Designing a minibinder against the histidine-phenylalanine loop of a beetle C-type lectin domain protein

A phenylalanine on a surface loop, with a histidine right beside it, is the feature to keep in mind here. The target is a C-type lectin domain-containing protein from Chrysomelinae, the leaf beetles, and the sequence below may be one domain of it. C-type lectin domains are best known for binding sugars. The binder is a 63-residue minibinder made of three helices.

Target sequence: MLFDYIYHFKNSKNMVRVAIYQIYFLFLCSLTSTLVIATRKDEGWERVYANNITSVIPLHYYGGKSYYMGTHFRATYHQAIAFCEQIHMTLLSIRSYEENERIYKFIREASVGNEYWTSGTRLVDGFSWLWLPYGERIDYTNWSNGQPSDVNEKCLQLWVVNGKLHWNDRPCDVKFWFICERFDNANVGPSF

Starting binder sequence: EEEEEEEEEEEERAAEIVERMLEEIGDEDMAEEVLFDFQFLREQGTDSEDVEDFFRRFERKIR

Folding the sequences together gives this model.
Amino acid sequence: MLFDYIYHFKNSKNMVRVAIYQIYFLFLCSLTSTLVIATRKDEGWERVYANNITSVIPLHYYGGKSYYMGTHFRATYHQAIAFCEQIHMTLLSIRSYEENERIYKFIREASVGNEYWTSGTRLVDGFSWLWLPYGERIDYTNWSNGQPSDVNEKCLQLWVVNGKLHWNDRPCDVKFWFICERFDNANVGPSF
Amino acid sequence: EEEEEEEEEEEERAAEIVERMLEEIGDEDMAEEVLFDFQFLREQGTDSEDVEDFFRRFERKIR
């Protein structure tokens, strides 16, 4: 009824534009109400309990995941795994170009350093690159030129090179920043 | 005995950082983060130099 009125109010070309914008605006109001409820903000926080104490952890949201930027201390690969587990998360996996670009954005915003651990490793069998904890084969890759380069470097590190986020193999006992992830309830774990 | 003294000094420094965060900034959430992360580092047997770097990062946030 409102659309019918607007549709006929002006000349047909202008009224088609107005009707399209009004329909789009009404859908945007409905979608933004829904988006505000479901995607109200891309940042938040969560209270966690471990070590007989509680803490608040800041979170980023993207693509059905929550992320924690481990930027208070550098950790070995295994220490990073342990910390992520203490906050009920897992060490990062990157499954698409779009996710890689979003992680780069988070790294730039954190502004503490350019080198981060992921869960990627070939420790399990010495040669297959897998995302832990589920041992999924890595399909999407973004290795730096010439990487992976050394059979003794068995853990997957991110680094920022030439304004891009690329991947490198590194010794697992080197200390880097790290990123934890958790799949949101609607996307519990990687699907089978 | 030397290790025990180092641990006491680190605990006192962590407590000072927490106290300043509460008193000067009023940020209980950040104070909780310092305690949580410090306990993790202590349980991992982290080197004193890395614990020092951790303290310096939070101290810069207080000014």
């Amino acid at each position: 009824m409102l659309f019918d009125y607007i549709y006929h109010f002006k000349n047909s070309k202008n009224m088609v534009r107005v009707a399209i914008y009004q329909i789009y605006f009404l859908f945007l109001c409905s979608l933004t109400s829904t988006l505000v409820i479901a995607t109200r903000k891309d940042e938040g926080w969560e209270r966690v309990y471990a070590n007989n104490i509680t803490s608040v952890i800041p979170l980023h949201y993207y693509g059905g995941k929550s992320y924690y930027m481990g930027t208070h201390f550098r950790a070995t690969y295994h220490q990073a795994i342990a910390f992520c587990e203490q906050i009920h998360m897992t060490l990062l996996s990157i499954r698409s170009y779009e996710e890689n670009e979003r992680i780069y954005k988070f790294i730039r915003e954190a502004s503490v350093g350019n080198e981060y651990w992921t869960s990627g490793t070939r420790l399990v069998d010495g040669f297959s690159w897998l995302w832990l904890p589920y041992g999924e084969r890595i399909d999407y890759t973004n290795w730096s030129n010439g990487q992976p380069s050394d059979v003794n470097e068995k853990c997957l590190q991110l680094w920022v090179v030439n304004g891009k986020l690329h991947w490198n193999d590194r010794p697992c006992d080197v200390k880097f920043w790290f990123i934890c992830e958790r799949f949101d309830n609607a996307n519990v774990g990687p699907s089978f | 005995e030397e290790e025990e003294e180092e641990e006491e000094e680190e605990e006192e420094r962590a407590a000072e950082i927490v106290e300043r965060m509460l008193e000067e900034i009023g940020d209980e959430d950040m104070a909780e983060e310092v305690l949580f992360d410090f306990q993790f580092l202590r349980e991992q047997g982290t080197d004193s130099e890395d614990v020092e770097d951790f303290f310096r990062r939070f101290e810069r946030k207080i000014r």

Everything here is computed, structures and outcomes alike: a model's judgement of the predicted interface decides each verdict, and no assay is involved. Whether any of these designs really binds is unknown.

The pair I opened with is H72 and F73 of the target. In the starting design, binder residues F54, R57, F58 and K61 on helix 3 meet H72, while F40 and L41 on helix 2 lie against F73. Binder F36 sits in a greasy patch that includes target I53, F83 and I87. At the edges, binder D50 pairs with target K175 and binder E32 with target R47. Each design below is compared with the running best, which at first is this starting design.

The first design carries D29N, on helix 2 of the binder. Status of D29N: predicted affinity retained from the running best. D29 rests against V56 of the target, and N29 does the same after a shift in the pose. V56 is nonpolar and offers nothing for a charge to pair with, which may be why losing the charge matters so little. The starting design stays the running best.

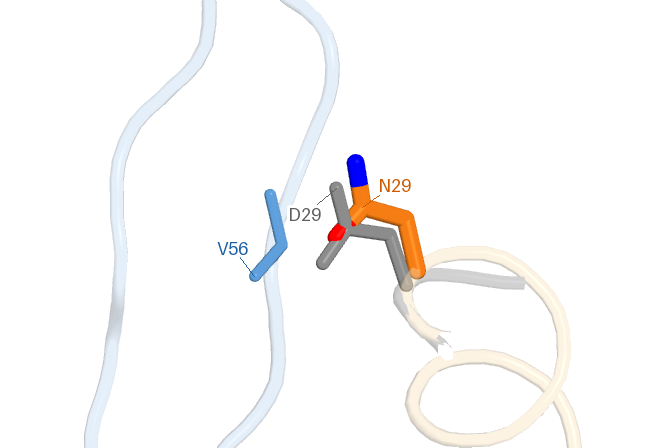
Close-up of D29N, with the old side chain gray, the new one orange and target residue V56 blue. In every panel, a dashed line is a polar contact in that particular model; the text counts only contacts that most of the models share.

Next come three mutations together, E43F/F54I/F58R, the first on helix 2 and the others on helix 3. The E43F/F54I/F58R variant is predicted to bind the target much worse. Before the change, E43 only grazes target N51 and Q86, F54 covers H72 and F73, and F58 lies on H72. Afterwards the model can't place the binder reliably, so there are no new contacts to read. F58R swaps an aromatic ring for a positive charge beside H72, a plausible cause, but nothing here separates the three. The running best is unchanged.

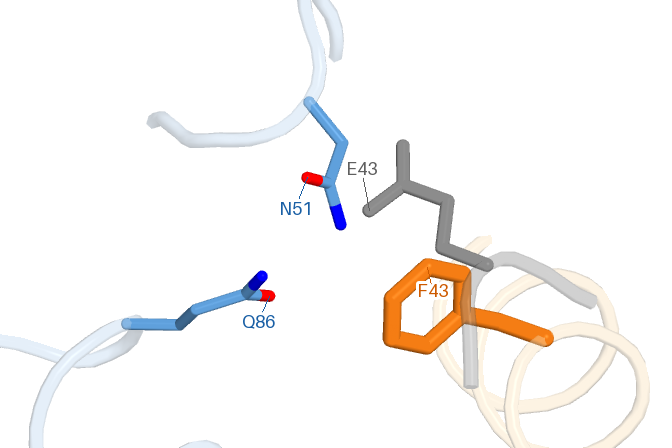
Close-up of E43F, with target residues N51 and Q86.

F54M changes the helix 3 residue that faces both H72 and F73. If we introduce F54M, what we will see is tighter predicted binding. M54 keeps both of those contacts. Around it the pose moves: binder E33 gains hydrogen bonds to target Y68 and H72, while E32 loses its salt bridge with R47 and F36 lets go of V48 and A50. My inference is that methionine works because it is nonpolar like phenylalanine but more flexible, though the shifted pose may contribute as well. F54M is carried forward.

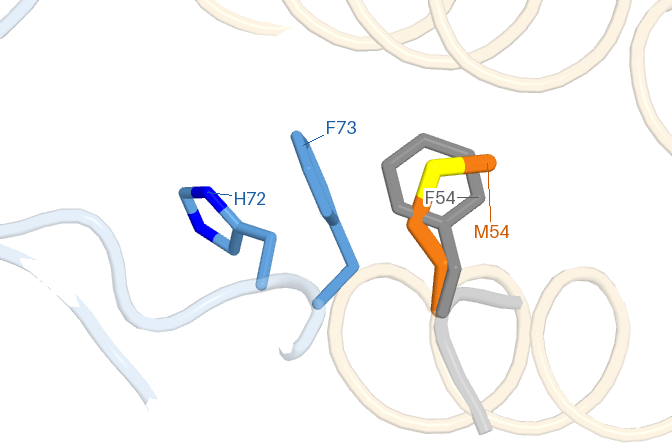
Close-up of F54M, with target residues H72 and F73.

V18A/D29N/E32A puts one mutation on helix 1 and two on helix 2. It seems that the V18A/D29N/E32A variant binds the target more strongly than the running best, as far as the model can predict. V18 has only a slight contact with target A19, and A18 has none that lasts. N29 stays on V56, as D29 did. E32, now resting on target M15, becomes an alanine that lightly meets I53 and V56, and E33 loses its hydrogen bond to H72. A small nonpolar residue plausibly suits those neighbours better than a charged one, but the three mutations arrive together and the gain can't be assigned. All three are carried forward.

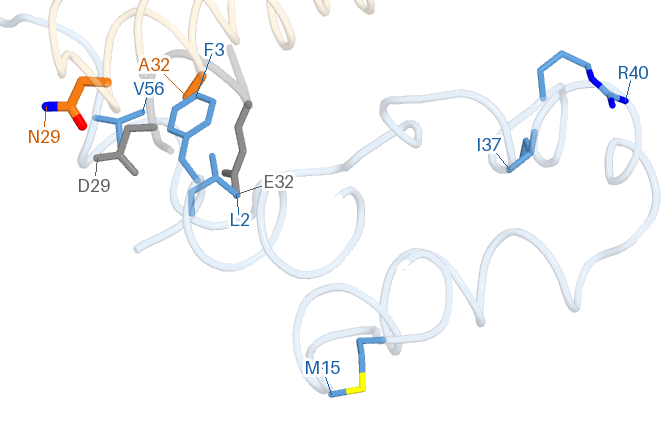
Close-up of E32A and D29N, with target residues L2, F3, M15, I37, R40 and V56.

N29E/E33W/Q39Y/T46L makes three changes on helix 2 and one in the loop after it. The sequence containing N29E/E33W/Q39Y/T46L is predicted to bind the target far more loosely. Yet the new side chains find plenty to touch. E29 stays on V56; W33 covers I57, P58 and Y68 where E33 had only I57; Y39 trades R47 for K41 and W45; L46 leaves its faint contact with K175 for Q79. What disappears is D37 against F83 and the hydrogen bond from K61 to H72. Perhaps the bulkier residues push the binder off its better contacts, but no single one can be blamed. None is kept.

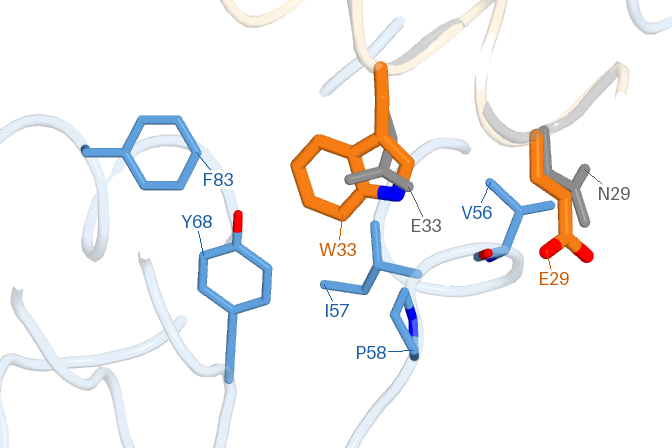
Close-up of E33W and N29E, with target residues V56, I57, P58, Y68 and F83.

R42D reverses a charge on helix 2. Affinity of the binder for the target following R42D, with the running best as reference, is predicted to decrease sharply. R42 has no steady contact with the target, and with D42 the model finds no placement it trusts. The contacts therefore don't explain the drop. Losing the positive charge may matter indirectly, perhaps within the binder itself. R42 stays.

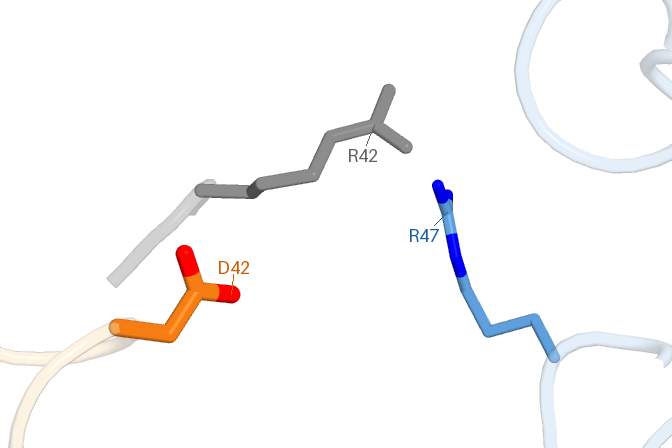
Close-up of R42D, with target residue R47.

R57S shortens a long, charged side chain on helix 3. Status of R57S: predicted affinity diminished versus the running best. R57 spans two target residues, H72 and W177. S57 hydrogen-bonds to H72 and still rests on it, and K61 now leans on H72 too, but W177 is left uncovered. The likely reason is size, since serine is too short to cover both. R57 stays.

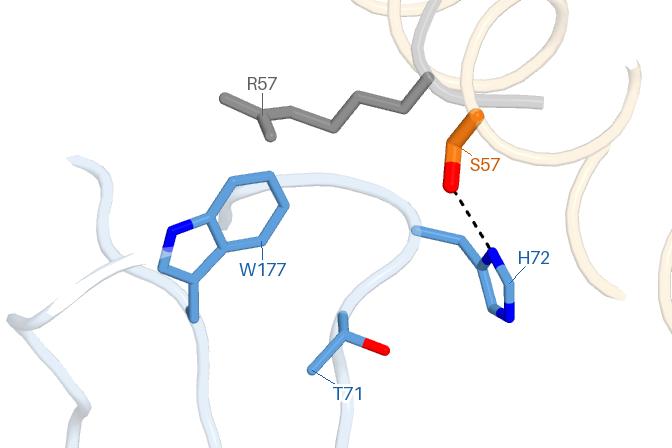
Close-up of R57S, with target residues T71, H72 and W177.

A15E places a negative charge on helix 1. The A15E variant is predicted to bind the target about as well. A15 has no steady contact with the target, and E15 does little more than graze W45. With so little touching on either side of the change, a flat result is unsurprising. The mutation isn't adopted here.

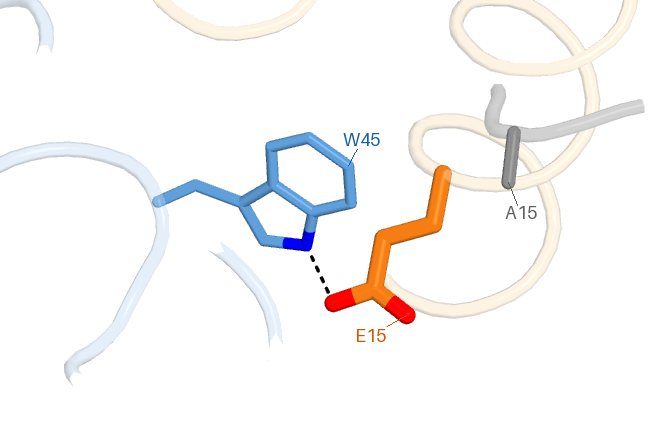
Close-up of A15E, with target residue W45.

A15E/L22V/E33L/T46F combines two helix 1 changes with one on helix 2 and one in the loop. If we introduce A15E/L22V/E33L/T46F, what we will see is tighter predicted binding. E15 touches nothing steadily, and V22 gives up L22's slight contact with W45. L33 lightly meets I57, P58, Y68 and H72, where E33 rested on I57. The biggest new contact is F46, which lies against F73, Q79 and K175, while T46 hardly reached K175. K61 swaps its hydrogen bond to H72 for packing against it. An aromatic ring beside F73 is a reasonable source of the gain, but it isn't tested alone. All four are carried forward.

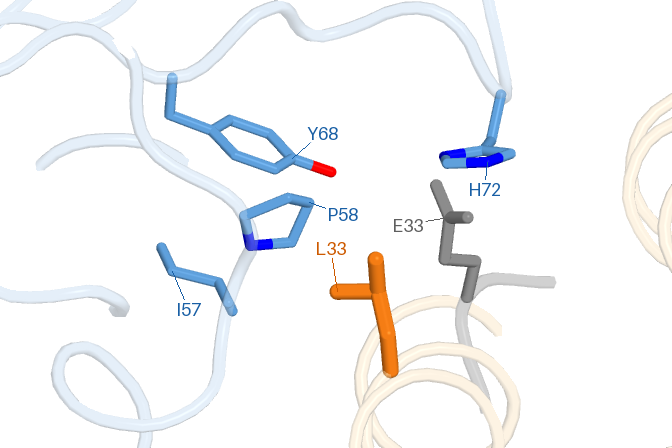
Close-up of E33L, with target residues I57, P58, Y68 and H72.

R42Q removes the charge at position 42 but keeps a polar side chain. It seems that the R42Q variant binds the target much less strongly than the running best, again by prediction. Neither R42 nor Q42 has a steady contact with the target, though the pose shifts, so the contacts leave the result unexplained. R42D and R42Q both lose the positive charge, which hints that the charge itself is useful. R42 stays.

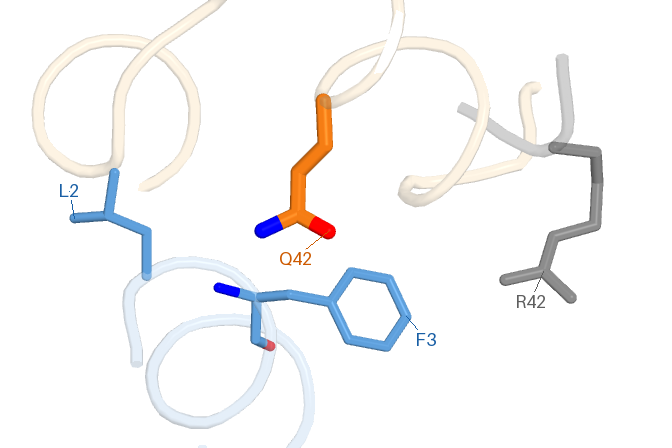
Close-up of R42Q, with target residues L2 and F3.

E19R/D37T/F38Y changes one residue on helix 1 and two on helix 2. The sequence containing E19R/D37T/F38Y is predicted to bind the target with unchanged tightness. E19 forms a salt bridge with target K41, and R19 can't, since both are positive. T37 stays on F73 but gives up D37's contact with F83. Neither F38 nor Y38 touches the target steadily. These losses seem to be minor or offset elsewhere. The running best stands.

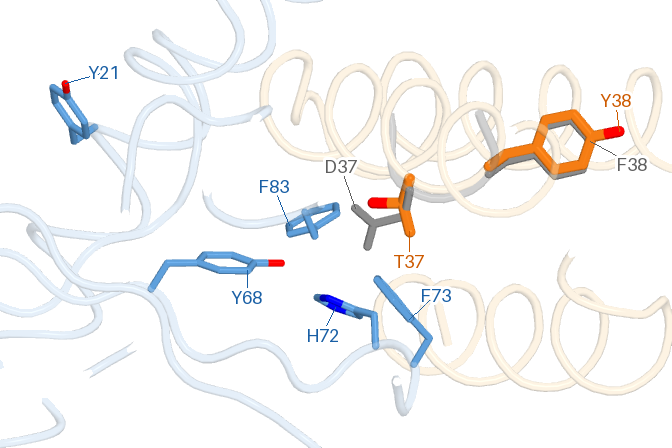
Close-up of D37T and F38Y, with target residues Y21, Y68, H72, F73 and F83.

E19R now appears on its own. Affinity of the binder for the target following E19R, with the running best as reference, is predicted to be maintained. The salt bridge with K41 goes and R19 makes no steady contact in its place. That suggests the bridge adds little, as can happen when a charge pair gains about as much from water as from its partner. E19 remains in the running best.

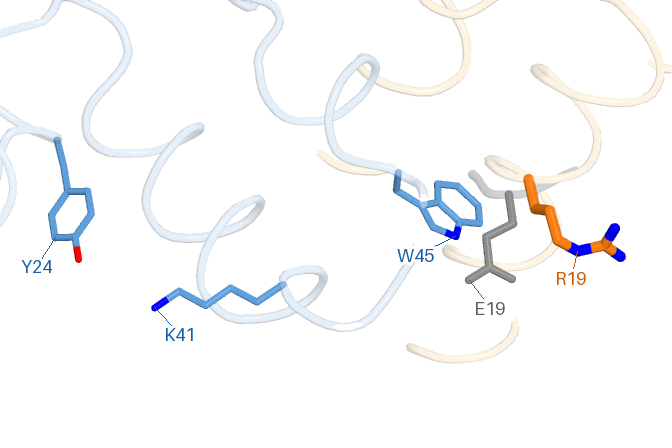
Close-up of E19R, with target residues Y24, K41 and W45.

E23P/L35I/F38Y changes one helix 1 residue and two on helix 2. Status of E23P/L35I/F38Y: predicted affinity strongly diminished versus the running best. None of the three original residues has a steady contact with the target, and the model can't settle on a reliable pose for the variant. Proline disrupts helices, so E23P is the natural suspect, though it isn't isolated. None is kept.

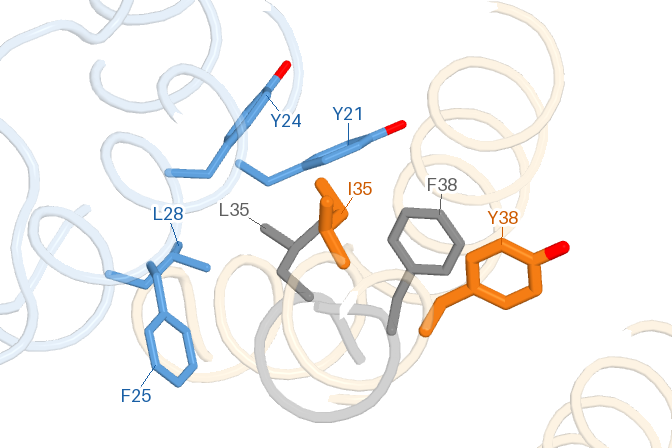
Close-up of L35I and F38Y, with target residues Y21, Y24, F25 and L28.

R56D reverses a charge on helix 3. The R56D variant is predicted to bind the target about as well. Neither R56 nor D56 touches the target steadily, even though the pose shifts. The side chain probably points away from the interface, where its charge counts for little. R56 stays.

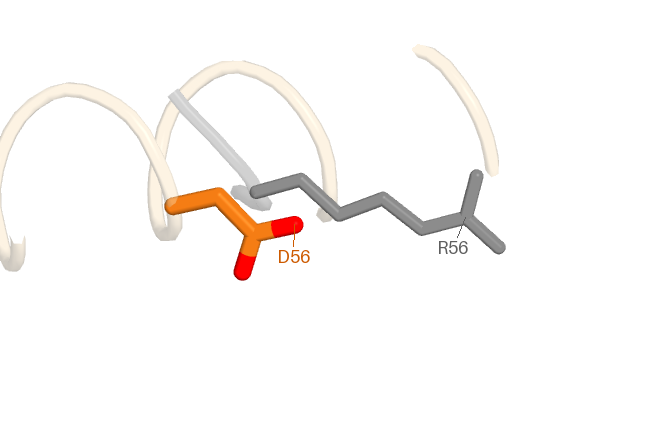
Close-up of R56D, where no target residue is close enough to be drawn.

E11Q/V22D/E23N/E43K makes three changes on helix 1 and one on helix 2. If we introduce E11Q/V22D/E23N/E43K, what we will see is much looser predicted binding. Residues 11, 22 and 23 have no steady target contact before or after. K43 loses E43's faint touch on Q86, and K61 no longer rests on H72. Those small losses hardly account for so large a drop. V22D, which puts a charge in place of a nonpolar residue, may upset the binder's own packing, but the four can't be separated. None is kept.

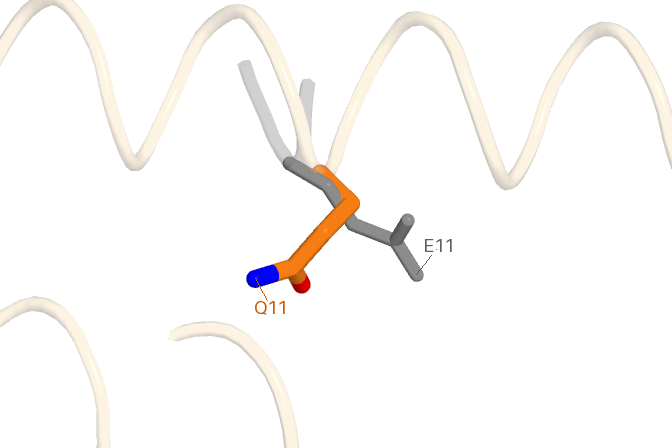
Close-up of E11Q, where no target residue is close enough to be drawn.

The overall best is therefore the design that combines F54M, V18A/D29N/E32A and A15E/L22V/E33L/T46F. It is predicted to bind far better than the starting design, with a confidently modelled interface.

Final binder sequence: EEEEEEEEEEEERAEEIAERMVEEIGDENMAALVLFDFQFLREQGFDSEDVEDMFRRFERKIR

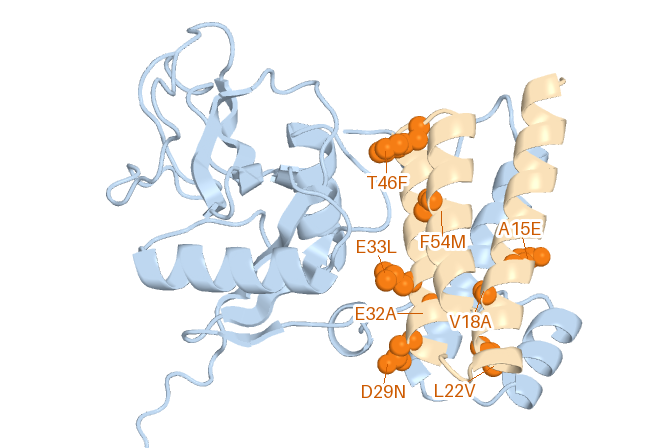
The whole final complex, target pale blue and binder pale orange, with the side chains that differ from the start as orange spheres.

So what does this target want from a binder? The predictions favor a nonpolar surface around F73 and H72. Binder F40 and L41 cover F73, and F36 fills the patch formed by I53, F83 and I87; none of these three is varied, so their importance is read from contacts alone. At 54, methionine is favored over phenylalanine, while isoleucine appears only in a failed combination. At 46, phenylalanine looks promising beside F73, with the credit shared among four mutations. Position 57 wants a side chain long enough to cover both H72 and W177, as arginine does. D50 pairs with K175, and keeping that charge is sensible though untested.

On helix 2, small or nonpolar residues at 32 and 33 appear in winning combinations, whereas tryptophan at 33 appears in a losing one. Keep R42, even though it has no steady contact with the target. Avoid proline inside helix 1 and be wary of a charge at 22, accepting that neither is tested alone. Positions 15, 19 and 56 tolerate a charge change when tested singly, so they are better places to adjust other properties than to look for affinity.